Scientist: A phenylalanine stands out on one strand of our target, a CarD family transcriptional regulator from Eubacteriales. Our 68-residue minibinder meets both its ring and its backbone.

The target is: MWSERSNSMFQIGQTVLYGMEGVCTIEERKKMKVGHTRASYYVLRPVFRPHSTIFVPEDNAHLLSKMRPVLSKEEILQILQEAPLEELVWIEDANERKLEYQKILIGGERLWLLRLIRTLYLRREQLQRGGKHLRTGDEQMLRDAEKLLNDEFALVLNIAQHEVPEYIRSRIELSA

The starting binder is: MKNEPKSFNDRRIVVDIYPDGSFEIRFDPSPENIEEGMRELVKFLEENGFDEEDAKEILEEVVRKYRQ

Predicted complex (target, then binder):
């Protein structure tokens, strides 16, 4: 009776989290001829980088697995109530650590993203007490993780991006 | 890790085409006239398999939206 729906996964106007690109709006779906075939794309616009347009092939399951609906306000509050304060296991090899933590950045699991931020933040503080600094790669990872989380939370909660860290802190402390 | 894109950059428009079939068009914050690079960008897209008319349409739409 019903064949496949024309909008099977994501709808035009929907806001999604797309891997490390952050929160994007799906502006349209567009077909193009590439080589000898026609390819269909989601056309994404990063909410906080509006000068960029990203074209994601609809038939690439791996890329689509990186697209997640943004959280609702209620989902954010629930995550903050349940947020584990446990640090991630520290991986001593810097290259291995980068690979494992990048899975968290791309995967779209916000609880794990919170844990990553906490882990890197606490490590930075520990090193600073000894007069040392995070490796450049870890510092970049922390910045990337913070930007992803703060952008989505700011958008959904309708607050400024710089207000997000205090919002999170206050909610986690109330739950503890 | 080694998913380096094929890129075109003339300071006004940057196009990155990735091996996974995704691509991104973004404008570098340059004061220069965007239209002057359009012919080269269409040629770049054609060399990477895009149909000429589709490439023109995409670039024109992106430029139009950018100016808003």
């Amino acid at each position: 009776m019903w064949s496949e729906r024309s909008n099977s996964m994501f709808q035009i106007g929907q806001t999604v989290l797309y891997g490390m690109e952050g929160v994007c709006t799906i502006e349209e779906r567009k077909k193009m001829k590439v080589g000898h075939t026609r390819a269909s794309y989601y056309v994404l616009r990063p909410v906080f980088r509006p000068h960029s347009t990203i074209f994601v092939p609809e038939d690439n399951a791996h890329l689509l697995s990186k697209m997640r609906p943004v959280l609702s306000k209620e989902e954010i509050l629930q995550i903050l109530q349940e947020a584990p304060l446990e640090e991630l296991v520290w991986i001593e090899d810097a290259n291995e650590r980068k690979l494992e933590y990048q899975k968290i950045l791309i995967g779209g699991e916000r609880l794990w993203l919170l844990r990553l931020i906490r882990t890197l933040y606490l490590r930075r503080e520990q090193l600073q007490r000894g007069g040392k600094h995070l490796r450049t790669g870890d510092e970049q990872m922390l910045r990337d993780a913070e930007k992803l989380l703060n952008d989505e939370f700011a958008l959904v909660l309708n607050i400024a991006q710089h207000e997000v860290p205090e919002y999170i802190r206050s909610r986690i402390e109330l739950s503890a | 890790m080694k998913n380096e894109p094929k890129s075109f950059n003339d300071r006004r428009i940057v196009v990155d085409i990735y091996p996974d079939g995704s691509f991104e068009i973004r404008f570098d914050p340059s004061p220069e006239n965007i239209e002057e690079g359009m012919r080269e960008l269409v040629k770049f897209l054609e060399e990477n398999g895009f149909d000429e008319e589709d490439a023109k349409e995409i670039l024109e739409e992106v430029v139009r939206k950018y100016r808003q």

How do they fit together?

Colleague: Every structure and binding outcome here is a computed prediction, with no assay behind it. The binder's third strand pairs with the target strand carrying that residue, Phe55. A binder loop runs along target Met32 to Gly35, and the second helix adds nonpolar contacts and salt bridges. Each trial modifies the baseline, meaning the best design so far.

Scientist: Does valine in place of binder Ile58 favour binding or disfavour it?

Colleague: It strongly favours predicted binding and enters the baseline. From the second helix, valine touches target Lys30, Met32 and Phe55, just as isoleucine does. Being one carbon smaller, it may let the helix settle more comfortably. A possible repulsion between binder Lys65 and target Arg45 also disappears.

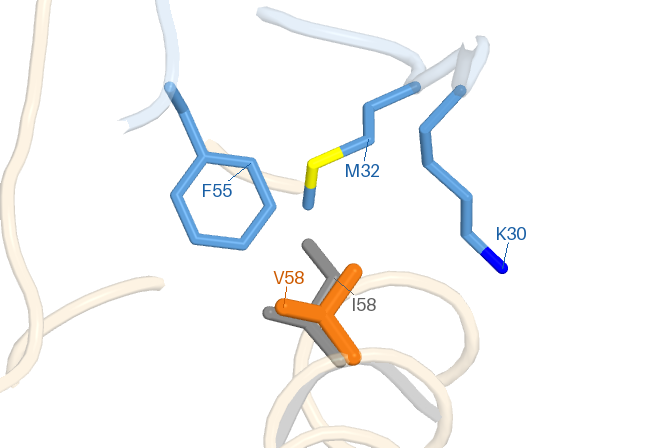
Valine (new, orange) in place of Ile58 (old, gray), with target Lys30, Met32 and Phe55 (blue). The close-ups each come from a single predicted structure, whose polar contacts are dashed; a bond that most other predictions lack is treated as absent in the text.

Scientist: Tell me plainly whether proline in place of binder Glu24 helps or harms binding.

Colleague: It harms predicted binding badly, and no reliable complex emerges. Glutamate, in the third strand, forms a salt bridge with target Arg49, hydrogen-bonds to Ser52 and touches Ile54. Proline lacks an amide hydrogen and constrains the backbone, so it probably distorts the pairing strand.

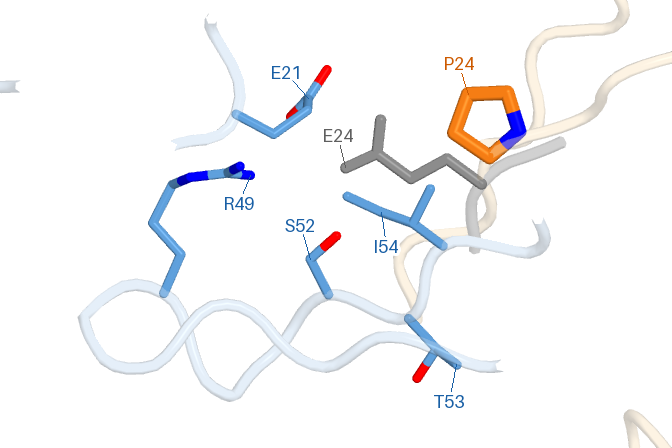
Proline in place of Glu24, overlaid on the baseline pose, with target Arg49, Ser52 and Ile54.

Scientist: Would you expect alanine in place of binder Gly49 to destabilise the complex?

Colleague: Yes, I would expect a large loss, and the binder's placement becomes uncertain. This loop glycine makes a backbone hydrogen bond with target Gly35. The loop may need backbone angles that only glycine adopts easily.

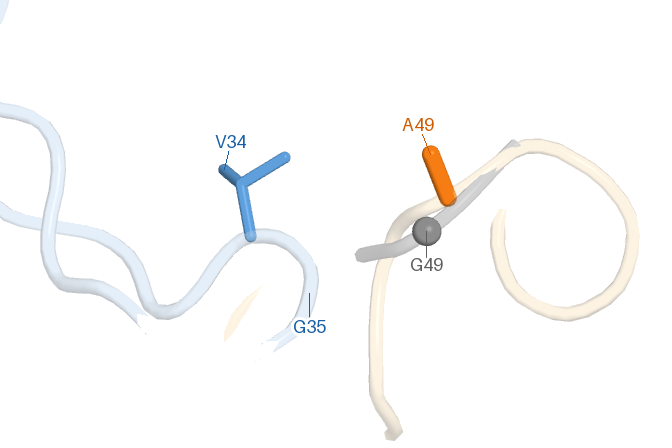
Alanine in place of Gly49, overlaid on the baseline pose, with target Val34 and Gly35.

Scientist: Does the binder gain affinity with aspartate in place of Glu24, isoleucine in place of Gly49 and lysine in place of Tyr66?

Colleague: No, predicted affinity falls sharply, with no trustworthy arrangement to inspect. The changes affect the strand, the loop and the second helix, where tyrosine rests against target His51. Losing the glycine could be enough, but this trial cannot separate them.

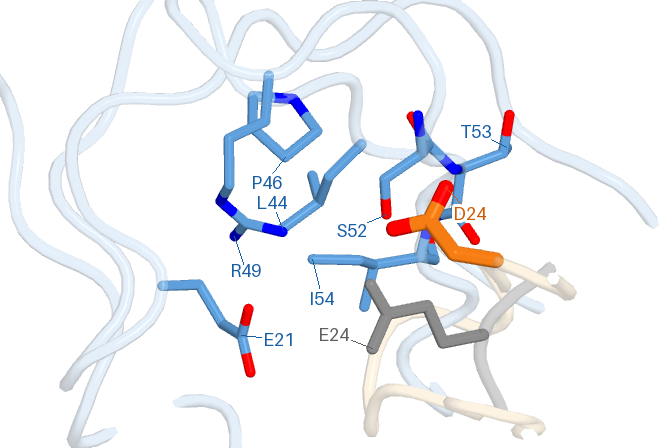
Aspartate in place of Glu24, overlaid on the baseline pose, with target Arg49, Ser52 and Ile54.

Scientist: Can a binder with phenylalanine in place of Asp20 out-bind the baseline?

Colleague: No, it is predicted to fall far short. This loop position keeps its backbone hydrogen bond to target Asn60 and its contact with Leu63, and the ring also reaches His62. Those contacts don't explain the loss, though a small polar residue may suit the loop better.

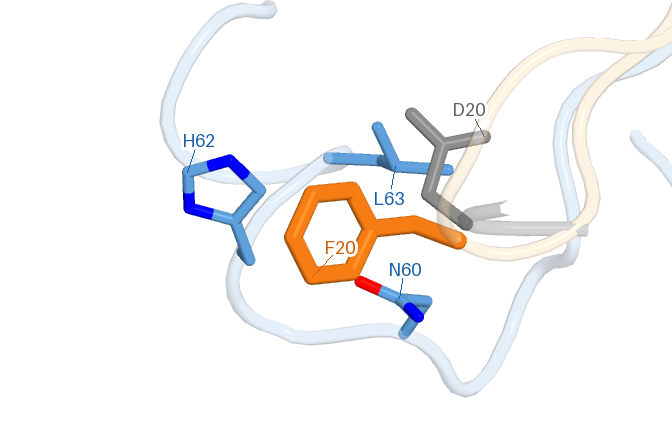
Phenylalanine in place of Asp20, with target Asn60, His62 and Leu63.

Scientist: Explain briefly how leucine in place of binder Phe27 changes binding.

Colleague: It boosts predicted binding and joins Val58 in the baseline. Either residue bonds from the third strand to target His51, backbone to backbone, so the contacts offer no reason. Perhaps leucine fits the binder's own fold better while remaining nonpolar.

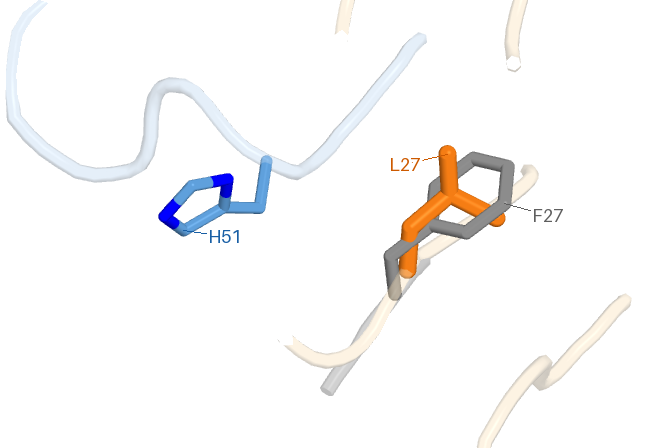
Leucine in place of Phe27, with target His51.

Scientist: In the binder's second helix, do alanine in place of Val62, alanine in place of Tyr66 and phenylalanine in place of Arg67 favour binding?

Colleague: Together they strongly disfavour it in the prediction. Valine sits against target Thr53, which the shorter alanine only grazes. Binder Ala66 and Phe67 both meet target His51, while binder Arg26 leaves target Ser52. Thinner packing at position 62 is a plausible cause, though it isn't isolated.

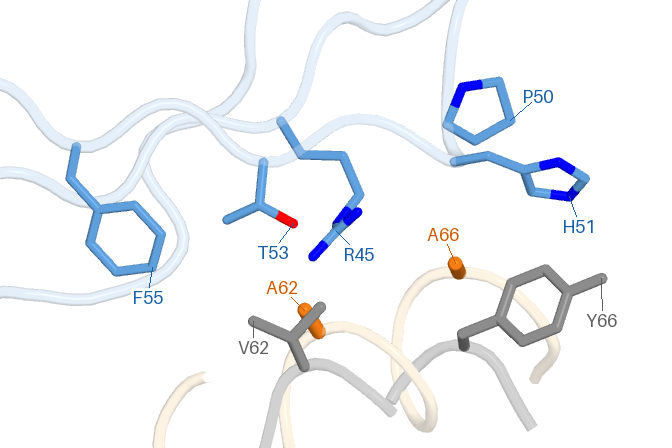
Alanines in place of Val62 and Tyr66, with target Arg45, His51 and Thr53.

Scientist: Tell me whether the binder is helped or harmed by leucine in place of Ser22, threonine in place of Glu24 and leucine in place of Pro29.

Colleague: Its predicted binding is greatly harmed. On the third strand, Leu22 leans on target Val56 and Leu63, which serine only brushes. Binder Thr24 keeps target Ile54 but loses the bonds to Arg49 and Ser52. Position 29 has no lasting target contact either way, though proline may brace its loop. Any of the three could contribute.

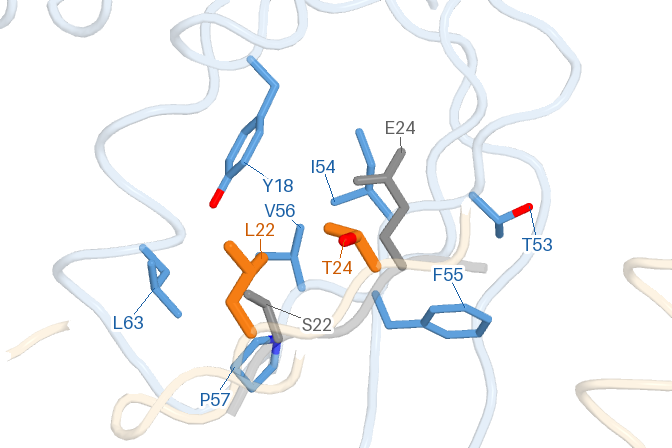
Leucine in place of Ser22 and threonine in place of Glu24, with target Ile54, Val56 and Leu63.

Scientist: Would you expect glutamine in place of binder Val63 to destabilise the complex?

Colleague: Yes, the modelled complex is much less stable. Neither residue steadily touches the target, yet binder Val58 loses target Met32 and Phe55, and binder Val62 loses target Thr53. A longer, polar side chain may unsettle the second helix and pull its neighbours away.

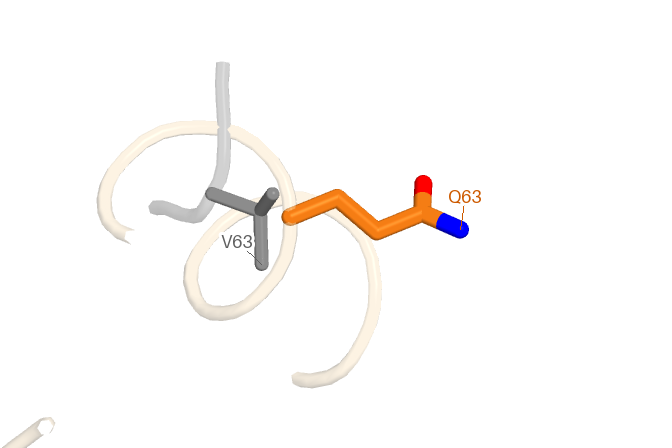
Glutamine in place of Val63, with no target residue near enough to draw.

Scientist: Is leucine in place of binder Phe50 a gain-of-affinity change?

Colleague: No, it greatly reduces predicted affinity. From the loop, phenylalanine covers target Met32 and Val34, whereas leucine reaches only Met32. The broad ring seems better suited to spanning this nonpolar patch.

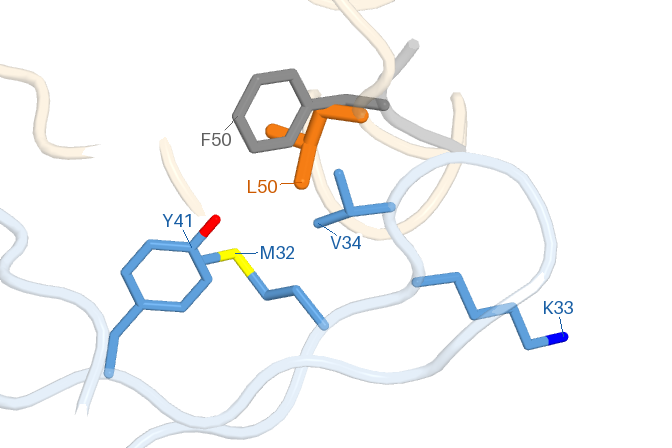
Leucine in place of Phe50, with target Met32 and Val34.

Scientist: Can a binder with isoleucine in place of Glu24 out-bind the baseline?

Colleague: No, the prediction is about a tie, so the baseline stands. Isoleucine keeps target Ile54 and gives up the bonds to Arg49 and Ser52, but it also removes a negative charge near target Glu21. That relief, with isoleucine's preference for strands, may offset the loss.

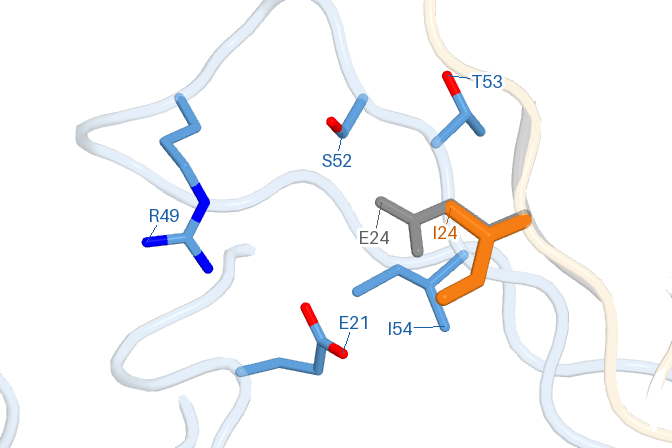
Isoleucine in place of Glu24, with target Glu21, Arg49 and Ile54.

Scientist: How does tyrosine in place of binder Gly49 change binding?

Colleague: It severely erodes predicted binding. The backbone bond to target Gly35 survives, so that contact doesn't account for it. As with alanine, I suspect a side chain strains the loop.

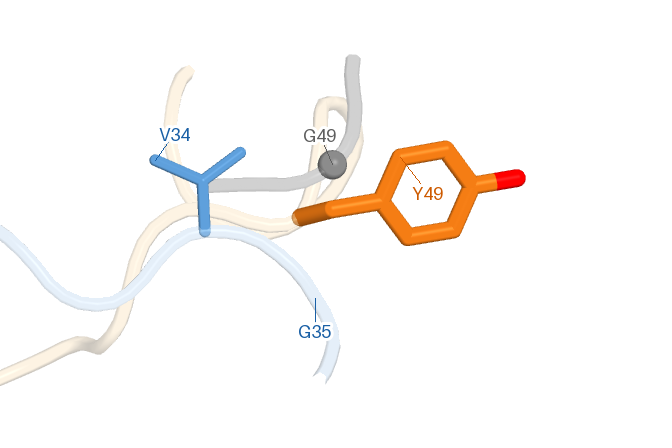
Tyrosine in place of Gly49, with target Val34 and Gly35.

Scientist: Does threonine in place of binder Leu27 favour binding or disfavour it?

Colleague: It heavily disfavours computed binding, although threonine keeps the backbone pairing with target His51 and adds a hydrogen bond to that backbone. Since leucine and phenylalanine both do better, the binder may need nonpolar bulk here.

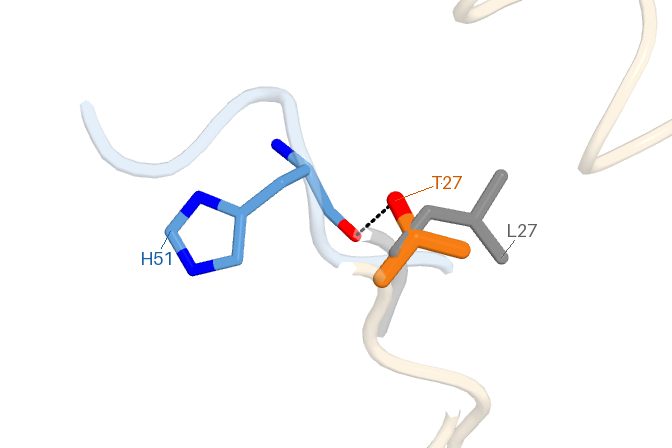
Threonine in place of Leu27, with target His51.

Scientist: Plainly, do leucine in place of Ile17, isoleucine in place of Glu24 and alanine in place of Tyr66 help or harm the binder?

Colleague: They help predicted binding, and all three enter the baseline. Position 17, in the second strand, has no steady contact before or after. Binder Ile24 again keeps only target Ile54, and binder Ala66 gives up target His51. The contacts don't explain the gain. Ile24 alone is about neutral, which suggests the other changes or their combination matter.

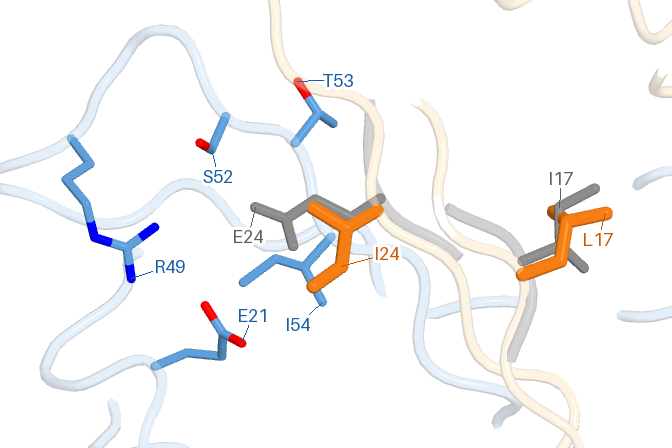
Leucine in place of Ile17 and isoleucine in place of Glu24, with target Arg49 and Ile54.

Scientist: Would you expect phenylalanine in place of binder Arg67, now alone, to destabilise the complex?

Colleague: No, predicted stability stays about the same, and the baseline keeps arginine. The ring reaches target His51, which arginine doesn't hold. Binder Val62 also gains target Phe55, and the backbone of binder Ala66 bonds to target His51. These extra contacts bring no clear benefit.

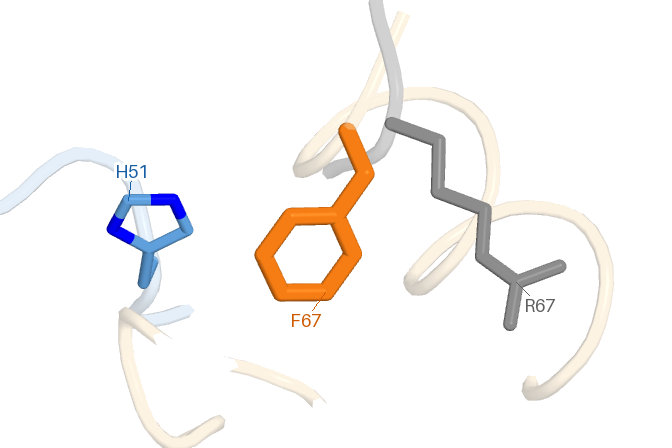
Phenylalanine in place of Arg67, with target His51.

Scientist: Does the binder gain affinity with aspartate in place of Arg39, arginine in place of Lys56 and alanine in place of Val58?

Colleague: No, predicted affinity is essentially unchanged, so none is kept. Helical positions 39 and 56 make no persistent target contact. Alanine retains target Lys30 and Met32 but no longer reaches Phe55. Position 58 may tolerate a smaller residue, unless the other changes mask a cost.

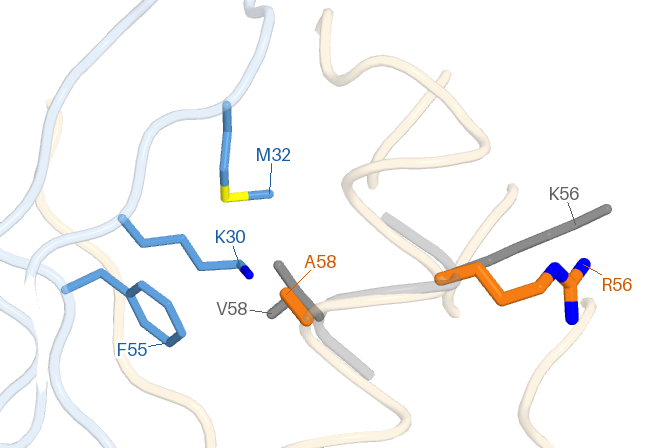
Arginine in place of Lys56 and alanine in place of Val58, with target Lys30, Met32 and Phe55.

Scientist: Can a binder with glycine in place of Phe8 out-bind the baseline?

Colleague: No, its predicted binding is far weaker. Neither residue engages the target from this spot in the first strand. Trading a large ring for flexible glycine probably weakens the fold that supports the interface.

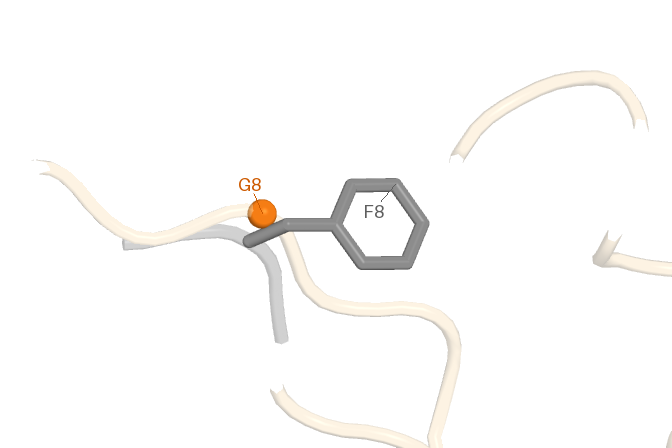
Glycine in place of Phe8, with no target residue near enough to draw.

Scientist: Which design is best overall?

Colleague: The one carrying Leu17, Ile24, Leu27, Val58 and Ala66. It is predicted to bind far better than the starting binder, with a confidently modelled interface.

Its sequence is: MKNEPKSFNDRRIVVDLYPDGSFIIRLDPSPENIEEGMRELVKFLEENGFDEEDAKEVLEEVVRKARQ

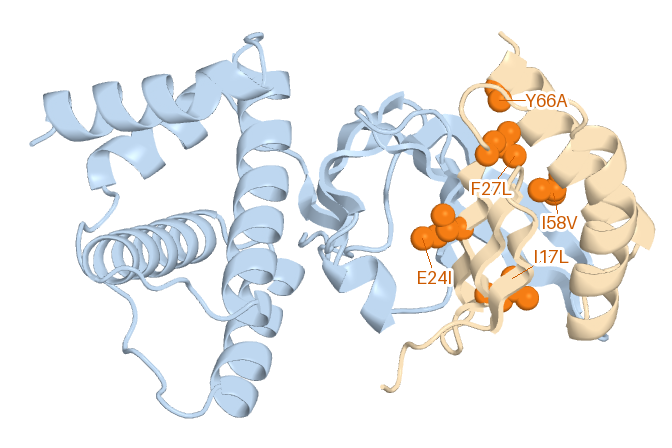
The final complex, with the target pale blue, the binder pale orange and the changed side chains as orange spheres.

Scientist: So what does this target want from a binder?

Colleague: The predictions favour a paired strand supported by nonpolar side chains. Binder Phe23, Ile25 and Leu27 make backbone bonds with target Phe55, Thr53 and His51, while binder Ile24 lies against target Ile54. Around target Met32 and Phe55, the binder offers aromatic rings at 23 and 50 and a compact valine at 58, with another at 62 against target Thr53. Binder Glu57 forms a salt bridge with target Lys30, as binder Lys65 does with target Glu27 and Glu28, though positions 23, 25, 57 and 65 go untested.

The predictions also favour keeping binder Gly49, Asp20 and the supporting Phe8 and Val63. They argue against proline in the pairing strand, any of the side chains tried at 49, losing the ring at 50, adding one at 20, and polar replacements at 27 or 63, even when the change brings a new contact.